# Fitting a minibinder to an Oxalobacter DUF3168 protein

This site on the DUF3168 domain-containing protein from Oxalobacter poses a mixed chemical problem: strands bearing hydrophobic side chains adjoin a helix end and loop rich in charged and polar groups. A binder must cover the former while replacing the water it strips from the latter. All structures and outcomes here are model predictions, not experimental results.

Target: MSLQSEFETLVGASCDNRVYPNVAPAEAEKPYLTYFRASSVPATLDMDSEEVIQLFNTVLQVDACAATYTEAVNLAHDVRMKLREWERQNKVRQEKDLYEVETGLHHVVCEISVWHP

Starting 72-residue binder: GKVTRYYLVAVDYDTNEPKLVEVSKEAYDRYKEIITKPDSVIQEFAKDIGLEDYFDGPNNPRFTPVEKEVNQ

Predicted structure:
Amino acid sequence: MSLQSEFETLVGASCDNRVYPNVAPAEAEKPYLTYFRASSVPATLDMDSEEVIQLFNTVLQVDACAATYTEAVNLAHDVRMKLREWERQNKVRQEKDLYEVETGLHHVVCEISVWHP
Amino acid sequence: GKVTRYYLVAVDYDTNEPKLVEVSKEAYDRYKEIITKPDSVIQEFAKDIGLEDYFDGPNNPRFTPVEKEVNQ
């Protein structure tokens, strides 16, 4: 299962499975989540036997998008609670608020560092 | 013949640096059974194997299990 599919499965219940890679459909019901892979950096771990293990540190940017600020904050909170239950080791690196005037949507934006094979 | 070695990868949250820890097959299998359990179960397991220091604070306390076949 891809990291993206794991993430979508993890957070889907918070917003009736309205989790969209990159961009939401124009008529998406609110609230919803969008996400994208902001970076993925390999790390190679050497074992004593000259064997190597490769892992990746992937940063996901996740936007909790809603018609009101309180709804966006609540959705982002739910996402953070789900991340604590994820079997992938992860850390929220940053969280910020923004408001998109053209759409009237509040965003709470989370940058999440995730370690995975 | 081939043998399998078992590891748990721990990440230091302060430095974000991964570390390989070789474990017994029994510890590895135990971890895979509990990986979806609440944090308190994982923290108790980490204490049992001497890795409790990786789970300081509110971060999710998870290892990445890895196995590797080697020839002998």

Each round mutates the binder and compares it with the parent sequence, the best design so far.

## Round 1

Is the Asn16 to Leu variant predicted to bind worse? Yes, worse. In a binder loop, Asn16 lies against the target's Trp115 and hydrogen-bonds to it. Leucine cannot form that bond and only grazes Trp115 and Lys91, which may explain the cost. The parent sequence stays.

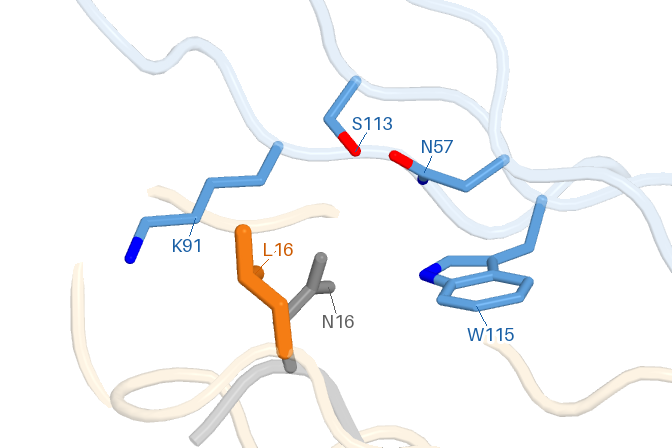
Asn16 to Leu near target Asn57, Lys91 and Trp115, with the old side chain gray, the new orange and target residues blue. These views use one predicted model apiece and draw its polar contacts as dashes; the text goes by what most predictions agree on, which may be fewer bonds.

## Round 2

Is Asn16 to Phe with Asn60 to Thr likely to harm binding? Yes, likely very harmful, and both are dropped. Loop residue Asn60 originally hydrogen-bonds to the target backbone at Trp86, Arg88 and Asn90, while Asn16 engages Trp115. The variant cannot be placed reliably, so neither mutation can be singled out.

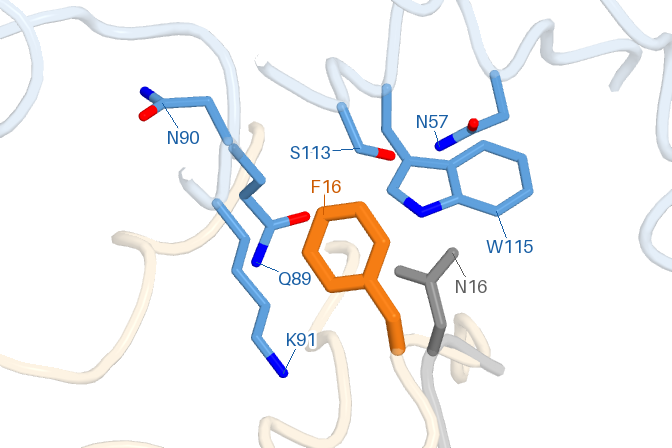
Asn16 to Phe near target Gln89, Lys91 and Trp115.

## Round 3

What is Val11 to Lys expected to do to binding? It weakens binding greatly and is discarded. This loop valine nestles against the target's Gln89 and Trp115, its backbone hydrogen-bonding to Gln89. No dependable complex emerges with lysine, whose long, charged side chain probably suits that niche poorly.

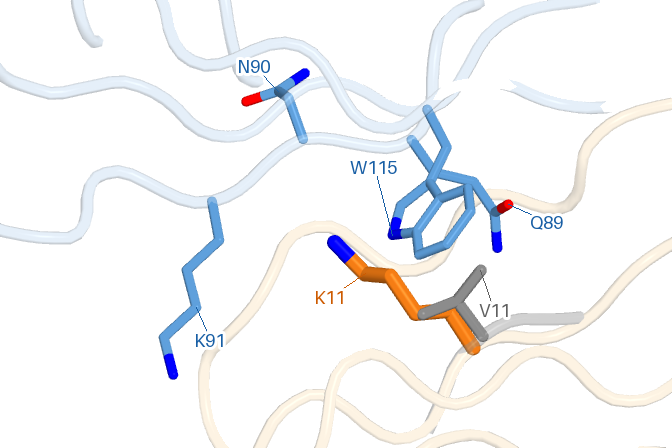
Val11 to Lys near target Gln89 and Trp115.

## Round 4

Does Ala10 to Pro with Gln43 to Arg hurt or help predicted binding? It helps greatly, and both enter the parent sequence. Loop position 10 only brushes the target's Gln89, before and after. In the second helix, Gln43 has no lasting target contact, while arginine sits near the target's similarly charged Arg84.

Binder Pro58 gains contact with target Lys91, and binder Asn60 with Gln89. Binder Val9 leaves target Leu45, and hydrogen bonds from binder Tyr13 to Lys91 and Asn16 to Trp115 disappear, so neither is indispensable. Proline may stiffen its loop, but the contacts do not explain the gain or apportion credit.

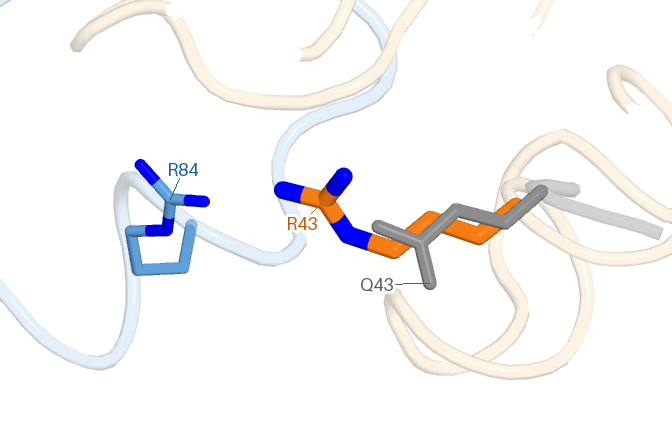
Gln43 to Arg near target Arg84.

## Round 5

Is the variant with Ile35 to Arg and Lys68 to Trp expected to bind worse? Yes, far worse, so neither is kept. In the first helix, position 35 retains contact with the target's Glu87 and adds a salt bridge. On the second strand, position 68 extends its reach from target Met47 to Glu51 and Ile53. However, binder Leu20 loses Ile53 and binder Val70 loses Glu51, so the new contacts may displace useful ones.

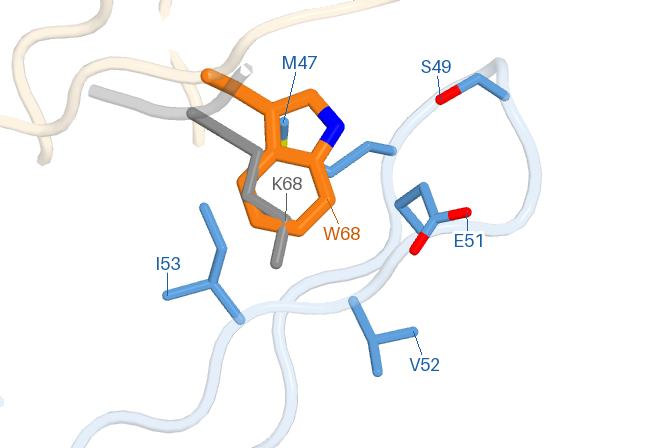
Lys68 to Trp near target Met47, Glu51 and Ile53.

## Round 6

Is Asp56 to Gly likely to harm binding? No, it is likely neutral. Neither residue at this loop position keeps in touch with the target, consistent with the small effect. The parent sequence retains aspartate.

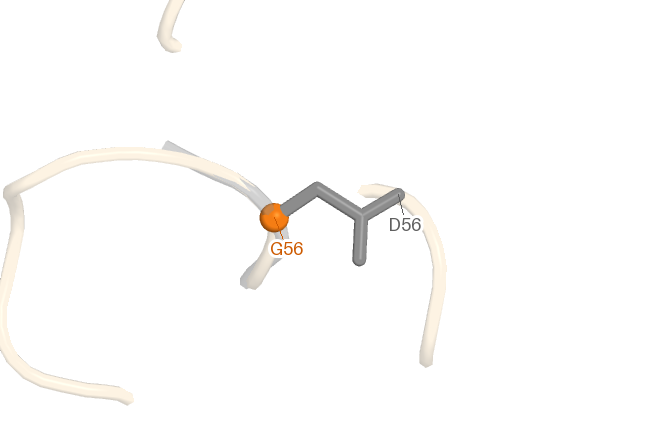
Asp56 to Gly, with no target residue near enough to draw.

## Round 7

What does Asn60 to Glu do to predicted binding? It weakens binding sharply and is rejected. In the parent sequence, Asn60 hydrogen-bonds to the target backbone at Leu83, Trp86, Arg88 and Asn90. Glutamate merely skims this stretch, and binder Pro58 loses its hold on Arg84 and Lys91. Longer and lacking a side-chain hydrogen-bond donor, glutamate probably cannot stand in for the amide.

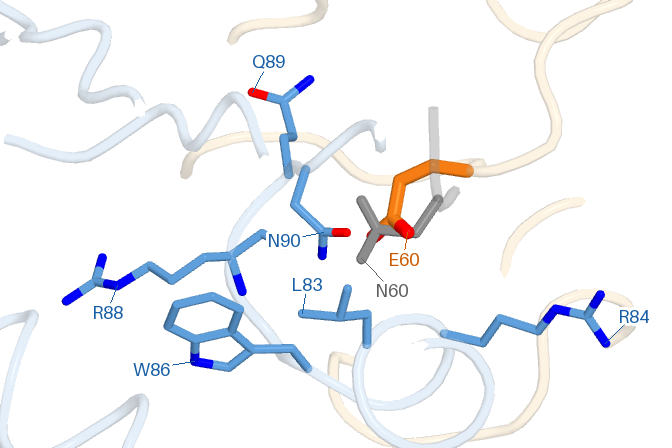
Asn60 to Glu near target Leu83, Trp86, Arg88 and Asn90.

## Round 8

Is Arg62 to Leu predicted to hurt or help binding? It hurts badly, and arginine stays. This loop arginine lies along the target's Glu87 and Gln89 and hydrogen-bonds to the Glu85 backbone. Leucine keeps only the bond from its own backbone to Gln89, and binder Asn60 loses its bond to Trp86. Arginine's reach and polar tip seem to suit this acidic patch.

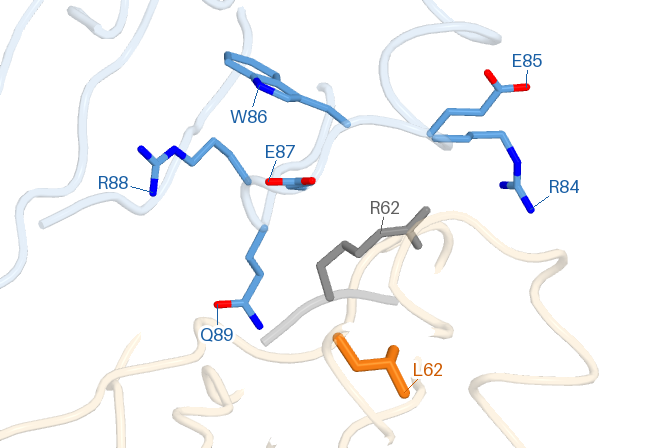
Arg62 to Leu near target Glu85, Glu87 and Gln89.

## Round 9

Is the Val9 to Ala variant predicted to bind worse? Yes, worse, so it is set aside. On the first strand, Val9 rests against the target's Leu55. Alanine scarcely reaches it, probably leaving a hydrophobic gap.

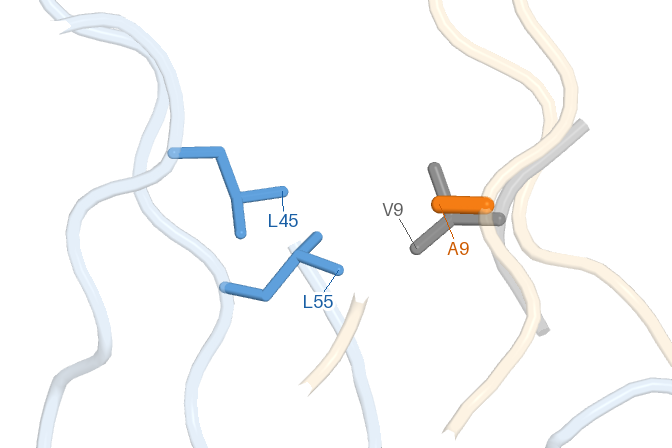
Val9 to Ala near target Leu45 and Leu55.

## Round 10

Is Val11 to Thr with Leu20 to Met likely to harm binding? Yes, likely harmful, and neither is retained. Threonine keeps valine's contact with the target's Trp115 and forms hydrogen bonds to Gln89. Loop residue Leu20 spans target Leu45, Met47 and Ile53, whereas methionine holds only Leu45. Binder Tyr7 and Lys68 also lose Met47, although Lys68 gains a salt bridge to target Asp46. Poorer hydrophobic coverage is a plausible cause, but either mutation could be responsible.

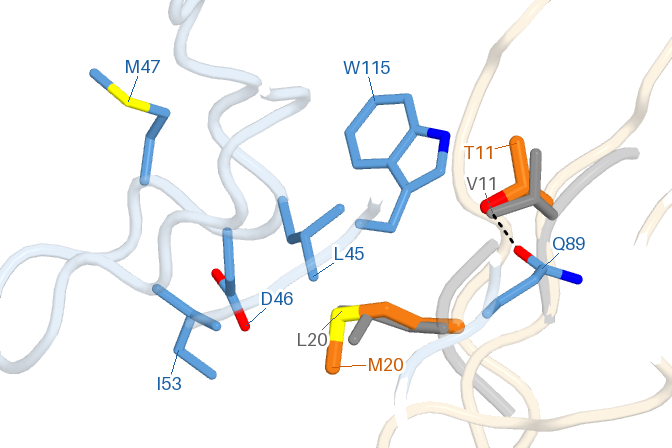
Leu20 to Met and Val11 to Thr near target Leu45, Met47, Ile53, Gln89 and Trp115.

## Round 11

What is Tyr7 to Phe expected to do to binding? It strengthens binding and joins the parent sequence. Either ring on the first strand lies against the target's Met47 and Ile53. Elsewhere, binder Asn59 gains contact with target Gln89, while Asn60 loses a bond to Asn90. The contacts offer no clear explanation, though shedding a hydroxyl may suit these nonpolar neighbors.

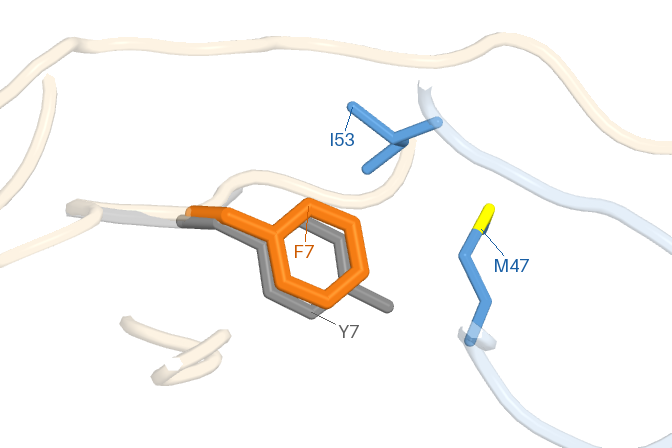
Tyr7 to Phe near target Met47 and Ile53.

## Round 12

Does Asn60 to Ile hurt or help predicted binding? It hurts severely and is dropped. Isoleucine still touches the target's Arg84 but loses all of asparagine's backbone hydrogen bonds. Hydrocarbon apparently cannot satisfy this polar site.

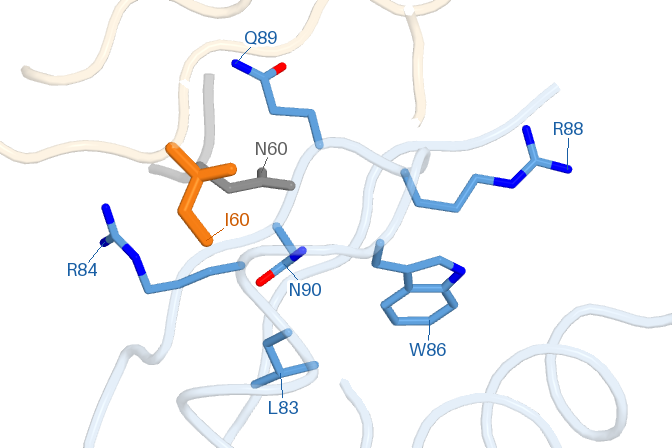
Asn60 to Ile near target Arg84, Trp86, Arg88 and Asn90.

## Round 13

Is the Val11 to Ile variant expected to bind worse? Yes, worse, and valine stays. Isoleucine meets the same target residues, Gln89 and Trp115, but binder Pro58 loses its backbone hydrogen bond to Arg84. Extra bulk may shift the binder, which, alongside the lysine and threonine results, suggests a preference for a small nonpolar residue.

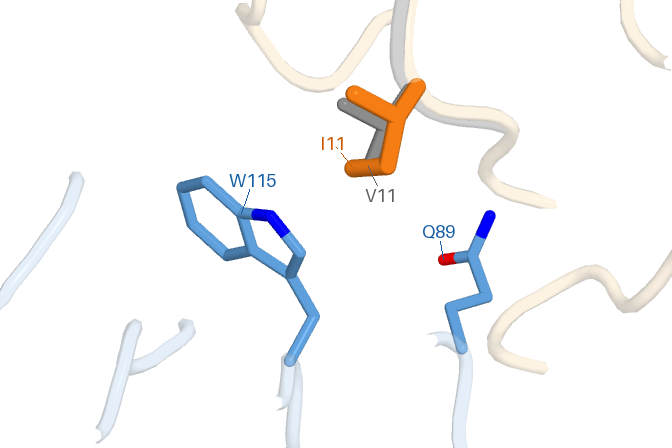
Val11 to Ile near target Gln89 and Trp115.

## Round 14

Is Pro61 to Asp with Val70 to Met likely to harm binding? Yes, likely very harmful, so both are rejected. Loop residue Pro61 grazes the target's Arg84, while aspartate makes no persistent contact. On the second strand, position 70 keeps target Glu51 and adds Met47. Binder Pro58 loses Lys91 and Asn59 loses Gln89, so removing proline may loosen their loop, although its effect is not isolated.

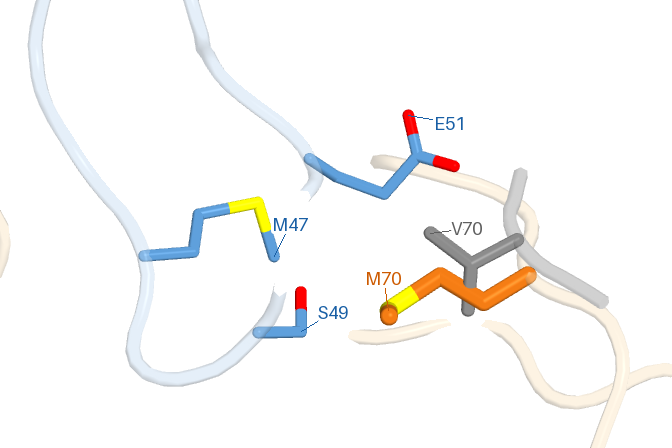
Val70 to Met near target Met47, Ser49 and Glu51.

## Round 15

What does Asn60 to Asp do to predicted binding? It weakens binding greatly and is discarded. Aspartate retains contact with the target's Gln89 but none of the backbone hydrogen bonds. Since it is nearly asparagine's shape, the likely problem is chemical: a carboxylate cannot donate to backbone carbonyls.

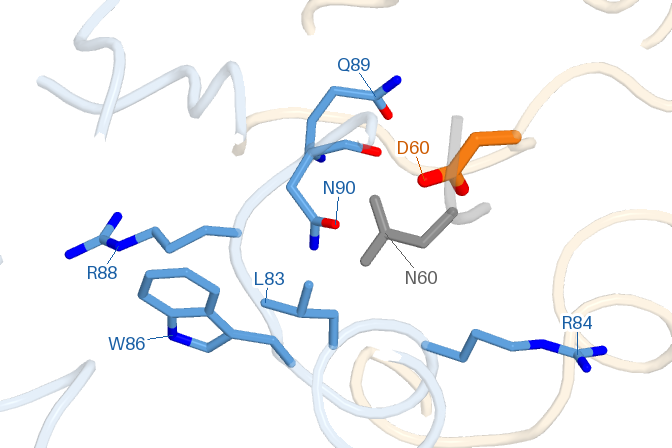
Asn60 to Asp near target Trp86, Arg88, Gln89 and Asn90.

## Round 16

Is Pro58 to Gln with Thr64 to Leu predicted to hurt or help binding? It hurts greatly, and neither is kept. Glutamine trades the loop proline's backbone bond to target Arg84 and contact with Lys91 for a hydrogen bond to Gln89. On the second strand, position 64 keeps target Pro117 and reaches Leu55, which binder Val9 loses. A looser loop or crowding could each contribute.

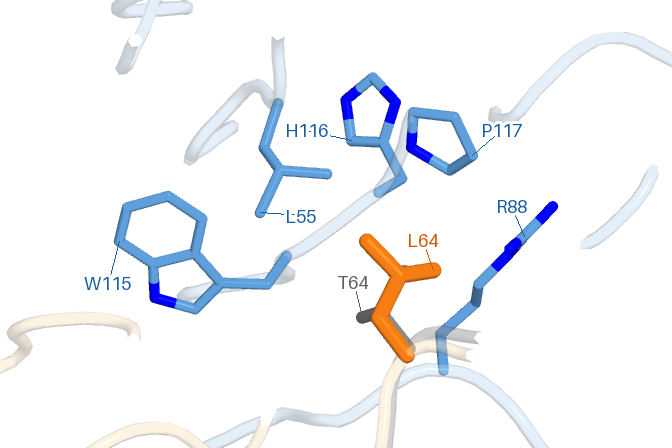
Thr64 to Leu near target Leu55 and Pro117.

## What this target wants

The best design carries Tyr7 to Phe, Ala10 to Pro and Gln43 to Arg. Its interface is confidently modelled, and its predicted binding is far better than the starting design's.

Final binder: GKVTRYFLVPVDYDTNEPKLVEVSKEAYDRYKEIITKPDSVIREFAKDIGLEDYFDGPNNPRFTPVEKEVNQ

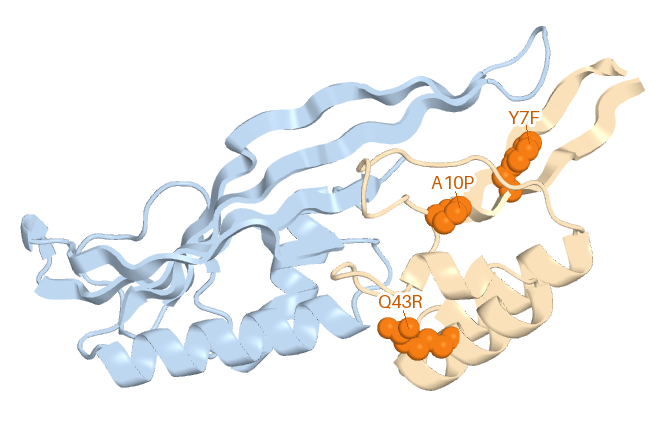
The final complex, with the target pale blue, the binder pale orange and side chains that differ from the start as orange spheres.

At the target's polar stretch from Leu83 to Asn90, the predictions favor binder Asn60, a short amide that bonds to backbone, and Arg62, a long donor reaching Glu85. Acidic or hydrophobic replacements for Asn60 fare very poorly, as does leucine for Arg62. Keeping Pro58 and Pro61 looks prudent, though each is changed only alongside another mutation.

Over the target's Leu45, Met47, Ile53 and Leu55, the predictions favor well-fitted nonpolar side chains: binder Phe7, Val9 and, less certainly, Leu20. Beside target Gln89 and Trp115, they favor binder Val11 over larger or charged residues. They argue against shrinking Val9 and against adding contacts at the expense of existing ones.